The starting design is a nanobody that sits against a helix of an XRE family transcriptional regulator from Bacillota and the loop that follows it. Every structure and binding outcome here comes from computation rather than experiment.

Target sequence: MKGTLETIRIAKGYSQSEMARKLEIPTSTYYVYETGKRKVPMDIAEKVSKILGEDINDIFLPATFTVSKTKTNHTA

Starting nanobody, numbered sequentially rather than by an antibody scheme: EVQLVESGGGLVQAGGSLRLSCAASGSPVSTNTVGWYRQAPGKQRVVVASILPNGYKYYSNSVKGRFTISRDNAKNTVYLQMNSLKPEDTAVYYCWLMDSGDEVYWGQGTQVTVSS

The two are predicted to dock like this:
């Protein structure tokens, strides 16, 4: 599933408090991650991926915009 | 008070079909996310399908292509059409609703049993 962290969480029926509990962080900390007010550490992002059962890239939608370039690139 | 009443479960042979219904009261299905999870004895619940207010539908990989979620806003009801049923689909199926206040409600569940 592709979408925002919030959309994916809601689609899978997890409350914010349930996500925070599974991540072993305060609910307020989860909230600032989910709303984009704070960058998500990689270790938290990996745990979120496992909890939701989705690829990290599908949850944390694309970090780069390269659509203005047309060349095939091996750095992907 | 939000109440969810599931119906439509039963015993069916593998390859068969069932349609589950979730009648909601106390909150509209049109403005909340509503879905289904299932739980086999001794296992954790697994989300099966959901439908978001904007019409996005989620399906778990194990049911994608076989199950279809839909809603009827006038009846305040959500449906799960289950086709090509397999013995591993055997579980209690629960309807759930998530409101804007981070609350998740669910009903009493309906048993689905798929015999080989």
């Amino acid at each position: 599933m592709k979408g925002t962290l919030e959309t994916i969480r809601i689609a899978k029926g997890y409350s914010q408090s349930e996500m925070a509990r599974k991540l072993e962080i305060p609910t307020s900390t989860y909230y600032v991650y989910e709303t984009g007010k704070r960058k998500v550490p990689m270790d938290i992002a990996e745990k979120v991926s496992k909890i939701l059962g989705e690829d990290i890239n599908d949850i944390f939608l694309p970090a780069t915009f390269t659509v203005s370039k047309t060349k095939t690139n091996h750095t992907a | 008070e939000v109440q969810l009443v599931e119906s439509g479960g039963g015993l069916v042979q593998a390859g068969g079909s069932l349609r589950l219904s979730c009648a909601a009261s106390g909150s509209p299905v049109s403005t909340n996310t509503v879905g289904w999870y299932r739980q086999a004895p001794g296992k954790q619940r697994v989300v099966v399908a959901s439908i978001l207010p904007n019409g996005y539908k989620y399906y778990s990989n194990s049911v994608k292509g076989r199950f279809t979620i839909s809603r009827d806003n006038a009846k305040n009801t959500v449906y799960l059409q289950m086709n090509s049923l397999k013995p591993e689909d055997t579980a209690v199926y629960y309807c759930w609703l998530m409101d804007s206040g981070d609350e998740v409600y669910w009903g009493q569940g309906t048993q689905v049993t798929v015999s080989s």

The binder's T33 (CDR1), V47 (framework), and S50, L52 and Y58 (CDR2) cover the target's helical I10, A11 and K12. In CDR3, W96 and M98 meet the turn around target G13, while D102 forms a salt bridge with target R9 and hydrogen-bonds to the backbone of Q16 and S17. Each mutant changes binder residues in the incumbent, the best design so far, and is compared with it.

Problem: Evaluate the effect of T33->Y with D102->N on affinity for the target.

Solution: Predicted affinity falls sharply, and no reliable pose emerges. Tyrosine may crowd target I10, where threonine rests, and asparagine lacks the charge that pairs with R9. Either could be responsible.

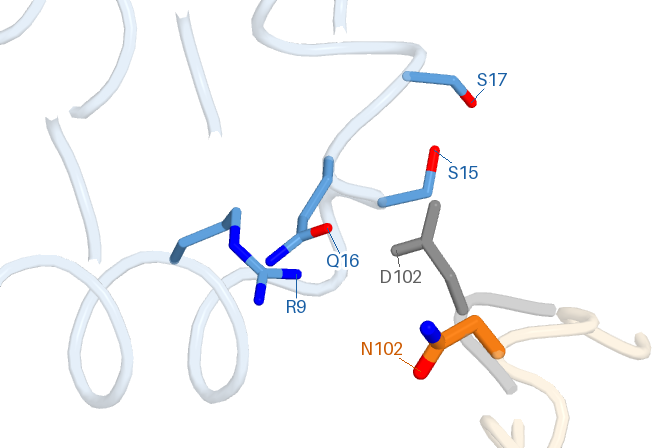
D102->N overlaid on the earlier pose near target R9, S15, Q16 and S17, with the old side chain gray, the new one orange and target residues blue. These views use one predicted model apiece and draw its polar contacts as dashes; the discussion ignores those that don't recur across predictions.

Problem: Rate D102->E with V104->K as positive, negative or null for affinity.

Solution: Positive, the prediction says. E102 keeps the salt bridge to target R9 but loses the S17 backbone bond. Where V104 only grazes the target, lysine hydrogen-bonds to the G13 backbone and pairs its charge with E18. That looks like the likelier source of the gain, though neither change is tested alone here. Both enter the incumbent.

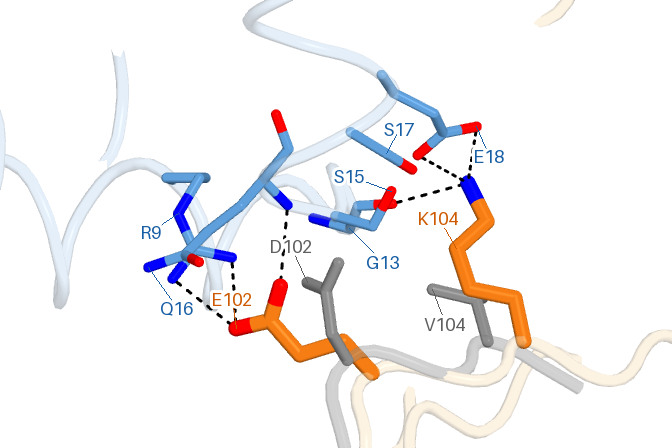
D102->E and V104->K with target R9, G13, Q16, S17 and E18.

Problem: State how T33->I with Y58->E alters the interaction.

Solution: The predicted interaction is greatly diminished, with no dependable placement. Y58 lies against target A11 and K12 and hydrogen-bonds to the latter. Glutamate might complement that lysine, but gives up the ring's broad surface. The bulkier isoleucine beside target I10 may also contribute.

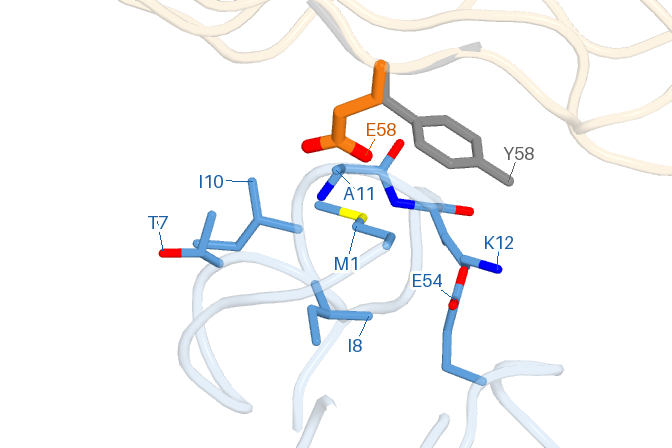
Y58->E overlaid on the earlier pose near target M1, A11 and K12.

Problem: Does binding get worse or better with S50->G and Y56->F?

Solution: Much worse, most likely, as the model cannot settle on a pose. Glycine removes the hydroxyl with which S50 can bond to the target's A11 backbone. Y56 has no consistent contact in the incumbent, so suspicion falls on position 50, without proof.

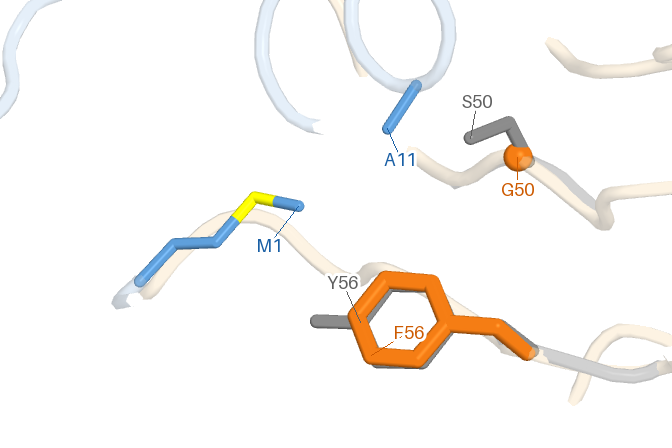
S50->G and Y56->F overlaid on the earlier pose near target M1 and A11.

Problem: Does T33->Q with E102->N favour binding or disfavour it?

Solution: It strongly disfavours predicted binding, leaving the pose uncertain. Glutamine puts a longer, polar group by the target's nonpolar I10, and asparagine cannot keep the R9 salt bridge. As in the first mutant, the two positions cannot be separated.

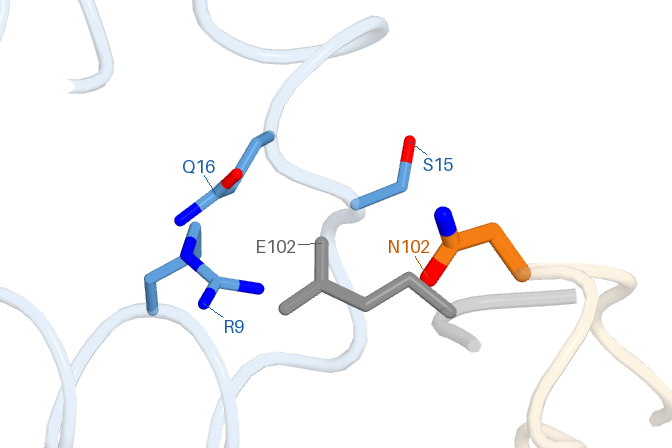
E102->N with target R9, S15 and Q16.

Problem: Evaluate the effect of T33->V with S50->W on affinity.

Solution: Expected affinity drops steeply, and no convincing complex forms. Valine keeps threonine's shape beside target I10 but loses its hydroxyl. Tryptophan is the more drastic change, and probably cannot fit where serine tucks against target A11.

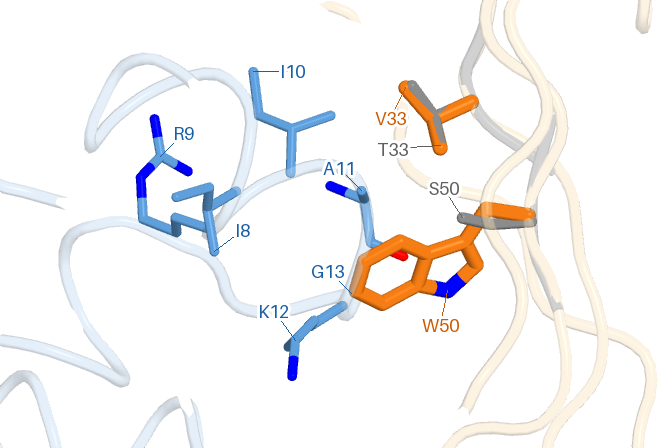
S50->W and T33->V overlaid on the earlier pose near target I10, A11 and K12.

Problem: Rate L52->F as positive, negative or null.

Solution: Null, most likely. Phenylalanine keeps leucine's contacts with target I10 and A11 and reaches T7. However, binder M98 loses touch with I10, and the framework's Y37 shifts its backbone bond from target K12 to G13. Gains and losses may cancel, and the incumbent stays.

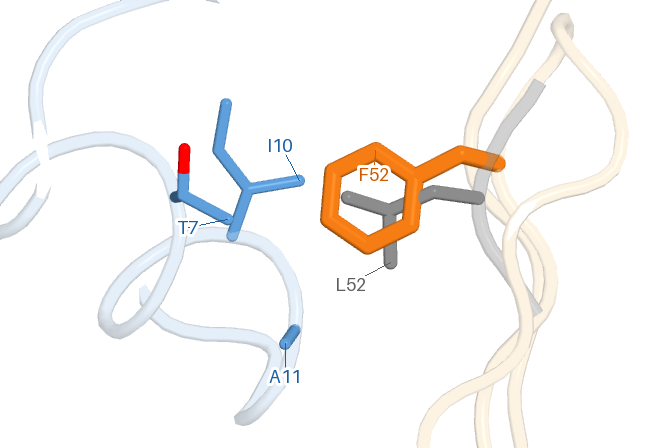
L52->F with target T7, I10 and A11.

Problem: State how T33->I with Y58->A alters the interaction.

Solution: It is severely weakened in the prediction, with no trustworthy pose. Alanine can replace neither the tyrosine's cover of target A11 and K12 nor its hydrogen bond. Yet both Y58 mutants carry T33->I, so the isoleucine by target I10 could explain both losses.

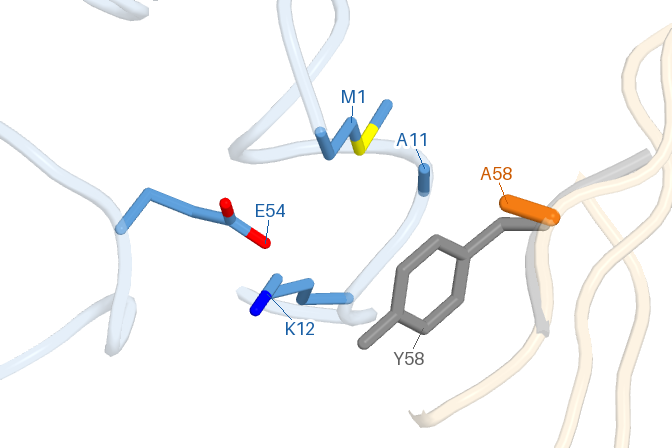
Y58->A overlaid on the earlier pose near target M1, A11 and K12.

Problem: Is binding worse or better with E102->D and K104->I?

Solution: Worse, by the prediction. Isoleucine touches target Y14 and S15 but gives up lysine's bonds to G13 and E18. Aspartate regains the S17 backbone bond while losing the R9 salt bridge, and binder L52 and M98 each shed some packing. Nonpolar contact at 104 seems a poor trade for charge pairing, though both changes may matter.

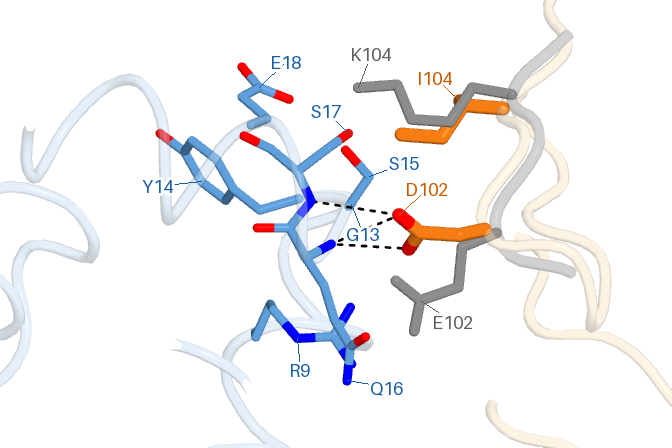
E102->D and K104->I with target R9, G13, Y14, S15, S17 and E18.

Problem: Does L52->F with M98->L favour binding or disfavour it?

Solution: It favours predicted binding, and both changes join the incumbent. F52 again adds target T7. L98 keeps I10 and S15 but drops methionine's contacts with G13 and Y14, while binder E102 is left touching only Q16. Since L52->F alone is neutral, leucine appears to make the difference, by itself or with F52. Perhaps it fits better against I10, which methionine loses when F52 is present.

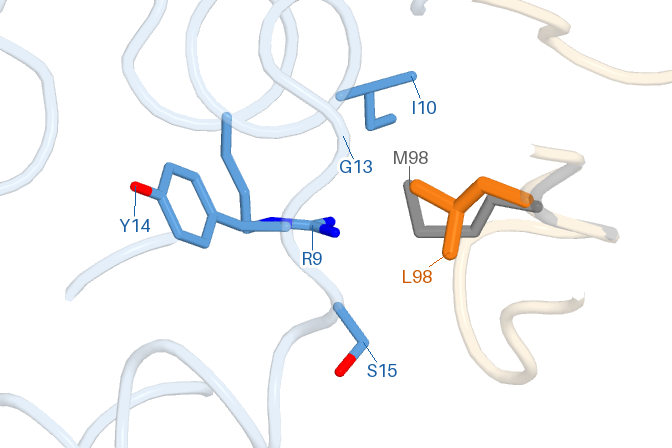
M98->L near target I10, G13, Y14 and S15, with the old binder overlaid on the new pose.

Problem: Evaluate the effect of G101->Q with K104->Q on affinity.

Solution: Computed affinity decreases greatly, and the pose becomes unreliable. Glutamine can hydrogen-bond but has no charge to offer target E18. G101 makes no lasting contact, although its flexibility may help CDR3 bend into place.

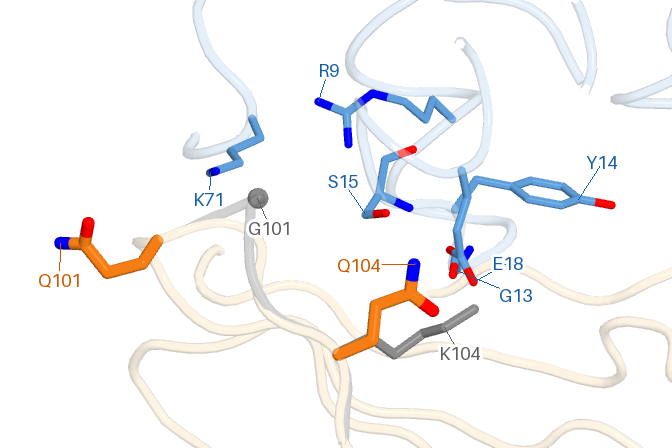
K104->Q and G101->Q overlaid on the earlier pose near target R9, G13 and E18.

Problem: Rate L98->Q with G101->N as positive, negative or null.

Solution: Strongly negative, most likely, with no well-defined complex. A polar amide replaces the leucine lying against target I10 and S15, plausibly spoiling a nonpolar contact. Losing the glycine may also strain the loop.

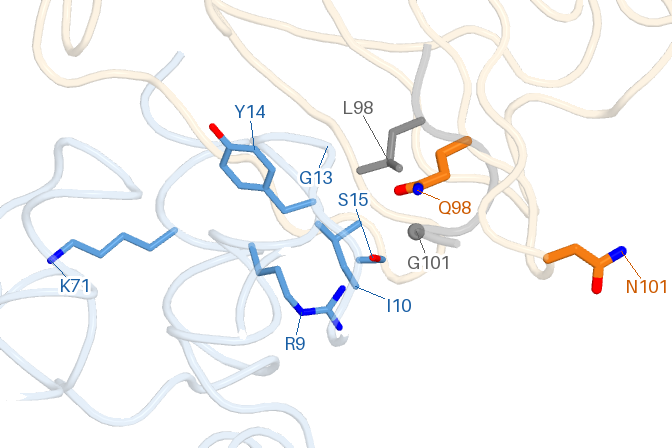
L98->Q and G101->N with target R9, I10, Y14 and S15.

Problem: State how N54->D with L98->N alters the interaction.

Solution: The modelled interaction is much diminished, and its geometry is uncertain. N54, in CDR2, has no regular target contact. A polar residue at 98 again accompanies a large loss, suggesting that target I10 prefers a hydrophobic neighbour, though the added charge at 54 cannot be excluded.

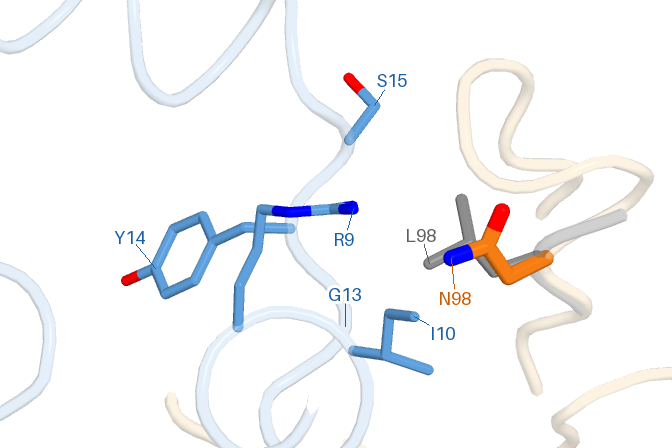
L98->N overlaid on the earlier pose near target I10, G13 and S15.

Problem: Does binding get worse or better with E102->D?

Solution: Better, most likely, and the incumbent takes the change. Glutamate here only touches target Q16. The shorter aspartate also meets S15 and hydrogen-bonds to the Q16 and S17 backbone and to S17 itself. An acidic group suits the exposed backbone amides at the start of a helix, and the gain needs no R9 salt bridge. This hints that K104->I causes the earlier loss with aspartate, although the surrounding residues differ.

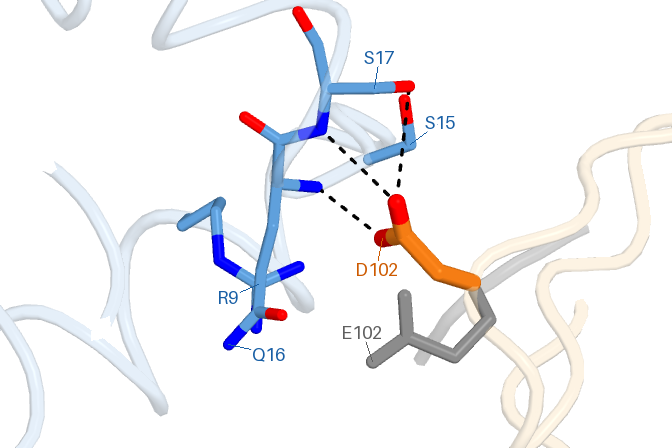
E102->D with target R9, S15, Q16 and S17.

Problem: Does F52->Y with L98->V favour binding or disfavour it?

Solution: It heavily disfavours computed binding, and no credible pose remains. Tyrosine adds a hydroxyl to the ring lying on target T7, I10 and A11, while valine may be too short to span I10 and S15. Both changes look mild, and their effects cannot be told apart.

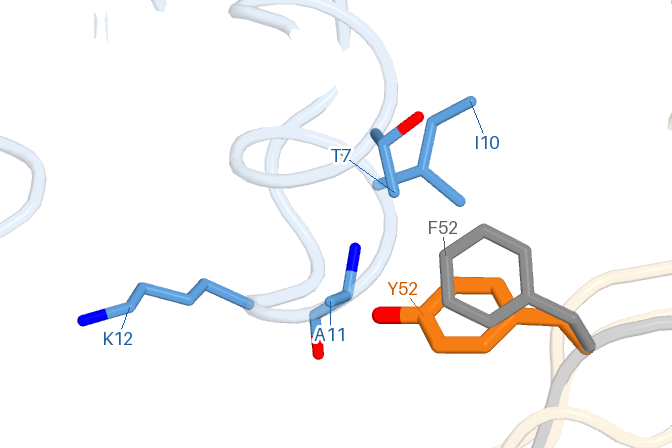
F52->Y overlaid on the earlier pose near target T7, I10 and A11.

Problem: Evaluate the effect of D99->N on affinity.

Solution: There is no discernible effect on predicted affinity. Neither residue at this CDR3 position makes sustained contact with the target, so the charge appears dispensable. The incumbent stays.

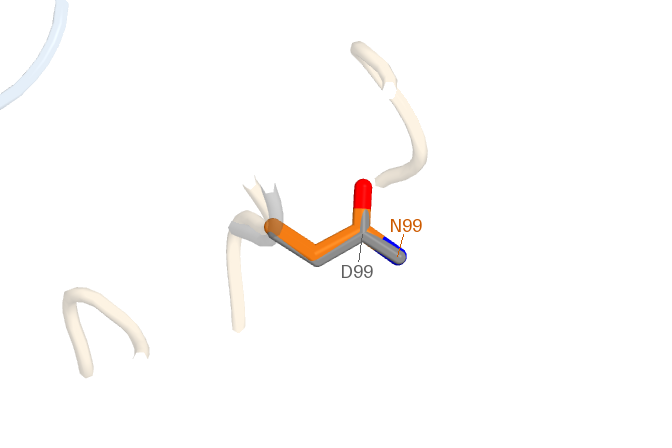
D99->N, with no target residue close enough to draw.

The best design carries L52->F, M98->L and V104->K, with position 102 back at aspartate. It is predicted to bind far better than the start, with moderate confidence in the interface.

Final sequence: EVQLVESGGGLVQAGGSLRLSCAASGSPVSTNTVGWYRQAPGKQRVVVASIFPNGYKYYSNSVKGRFTISRDNAKNTVYLQMNSLKPEDTAVYYCWLLDSGDEKYWGQGTQVTVSS

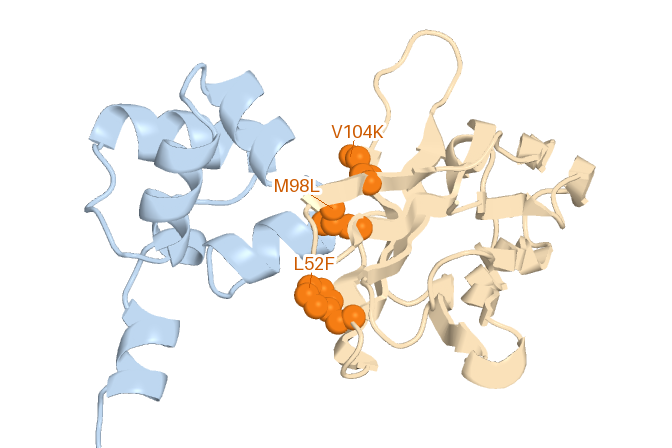
The final complex, target pale blue and binder pale orange, with side chains that differ from the start as orange spheres.

The predictions favour nonpolar cover for the target's helix around I10, with leucine at binder position 98 and phenylalanine at 52. Beside it they favour polar partners: lysine at 104 for target E18 and the G13 backbone, and aspartate at 102 for Q16 and S17. Binder Y37, V47 and W96 complete the contact around target K12 and G13.

They also favour keeping the binder's small T33 and S50, aromatic Y58 and flexible G101, although these are only ever changed in pairs. With the same caveat, they argue against polar or shorter residues at 98, tyrosine at 52, and removing the charge at 102 or 104.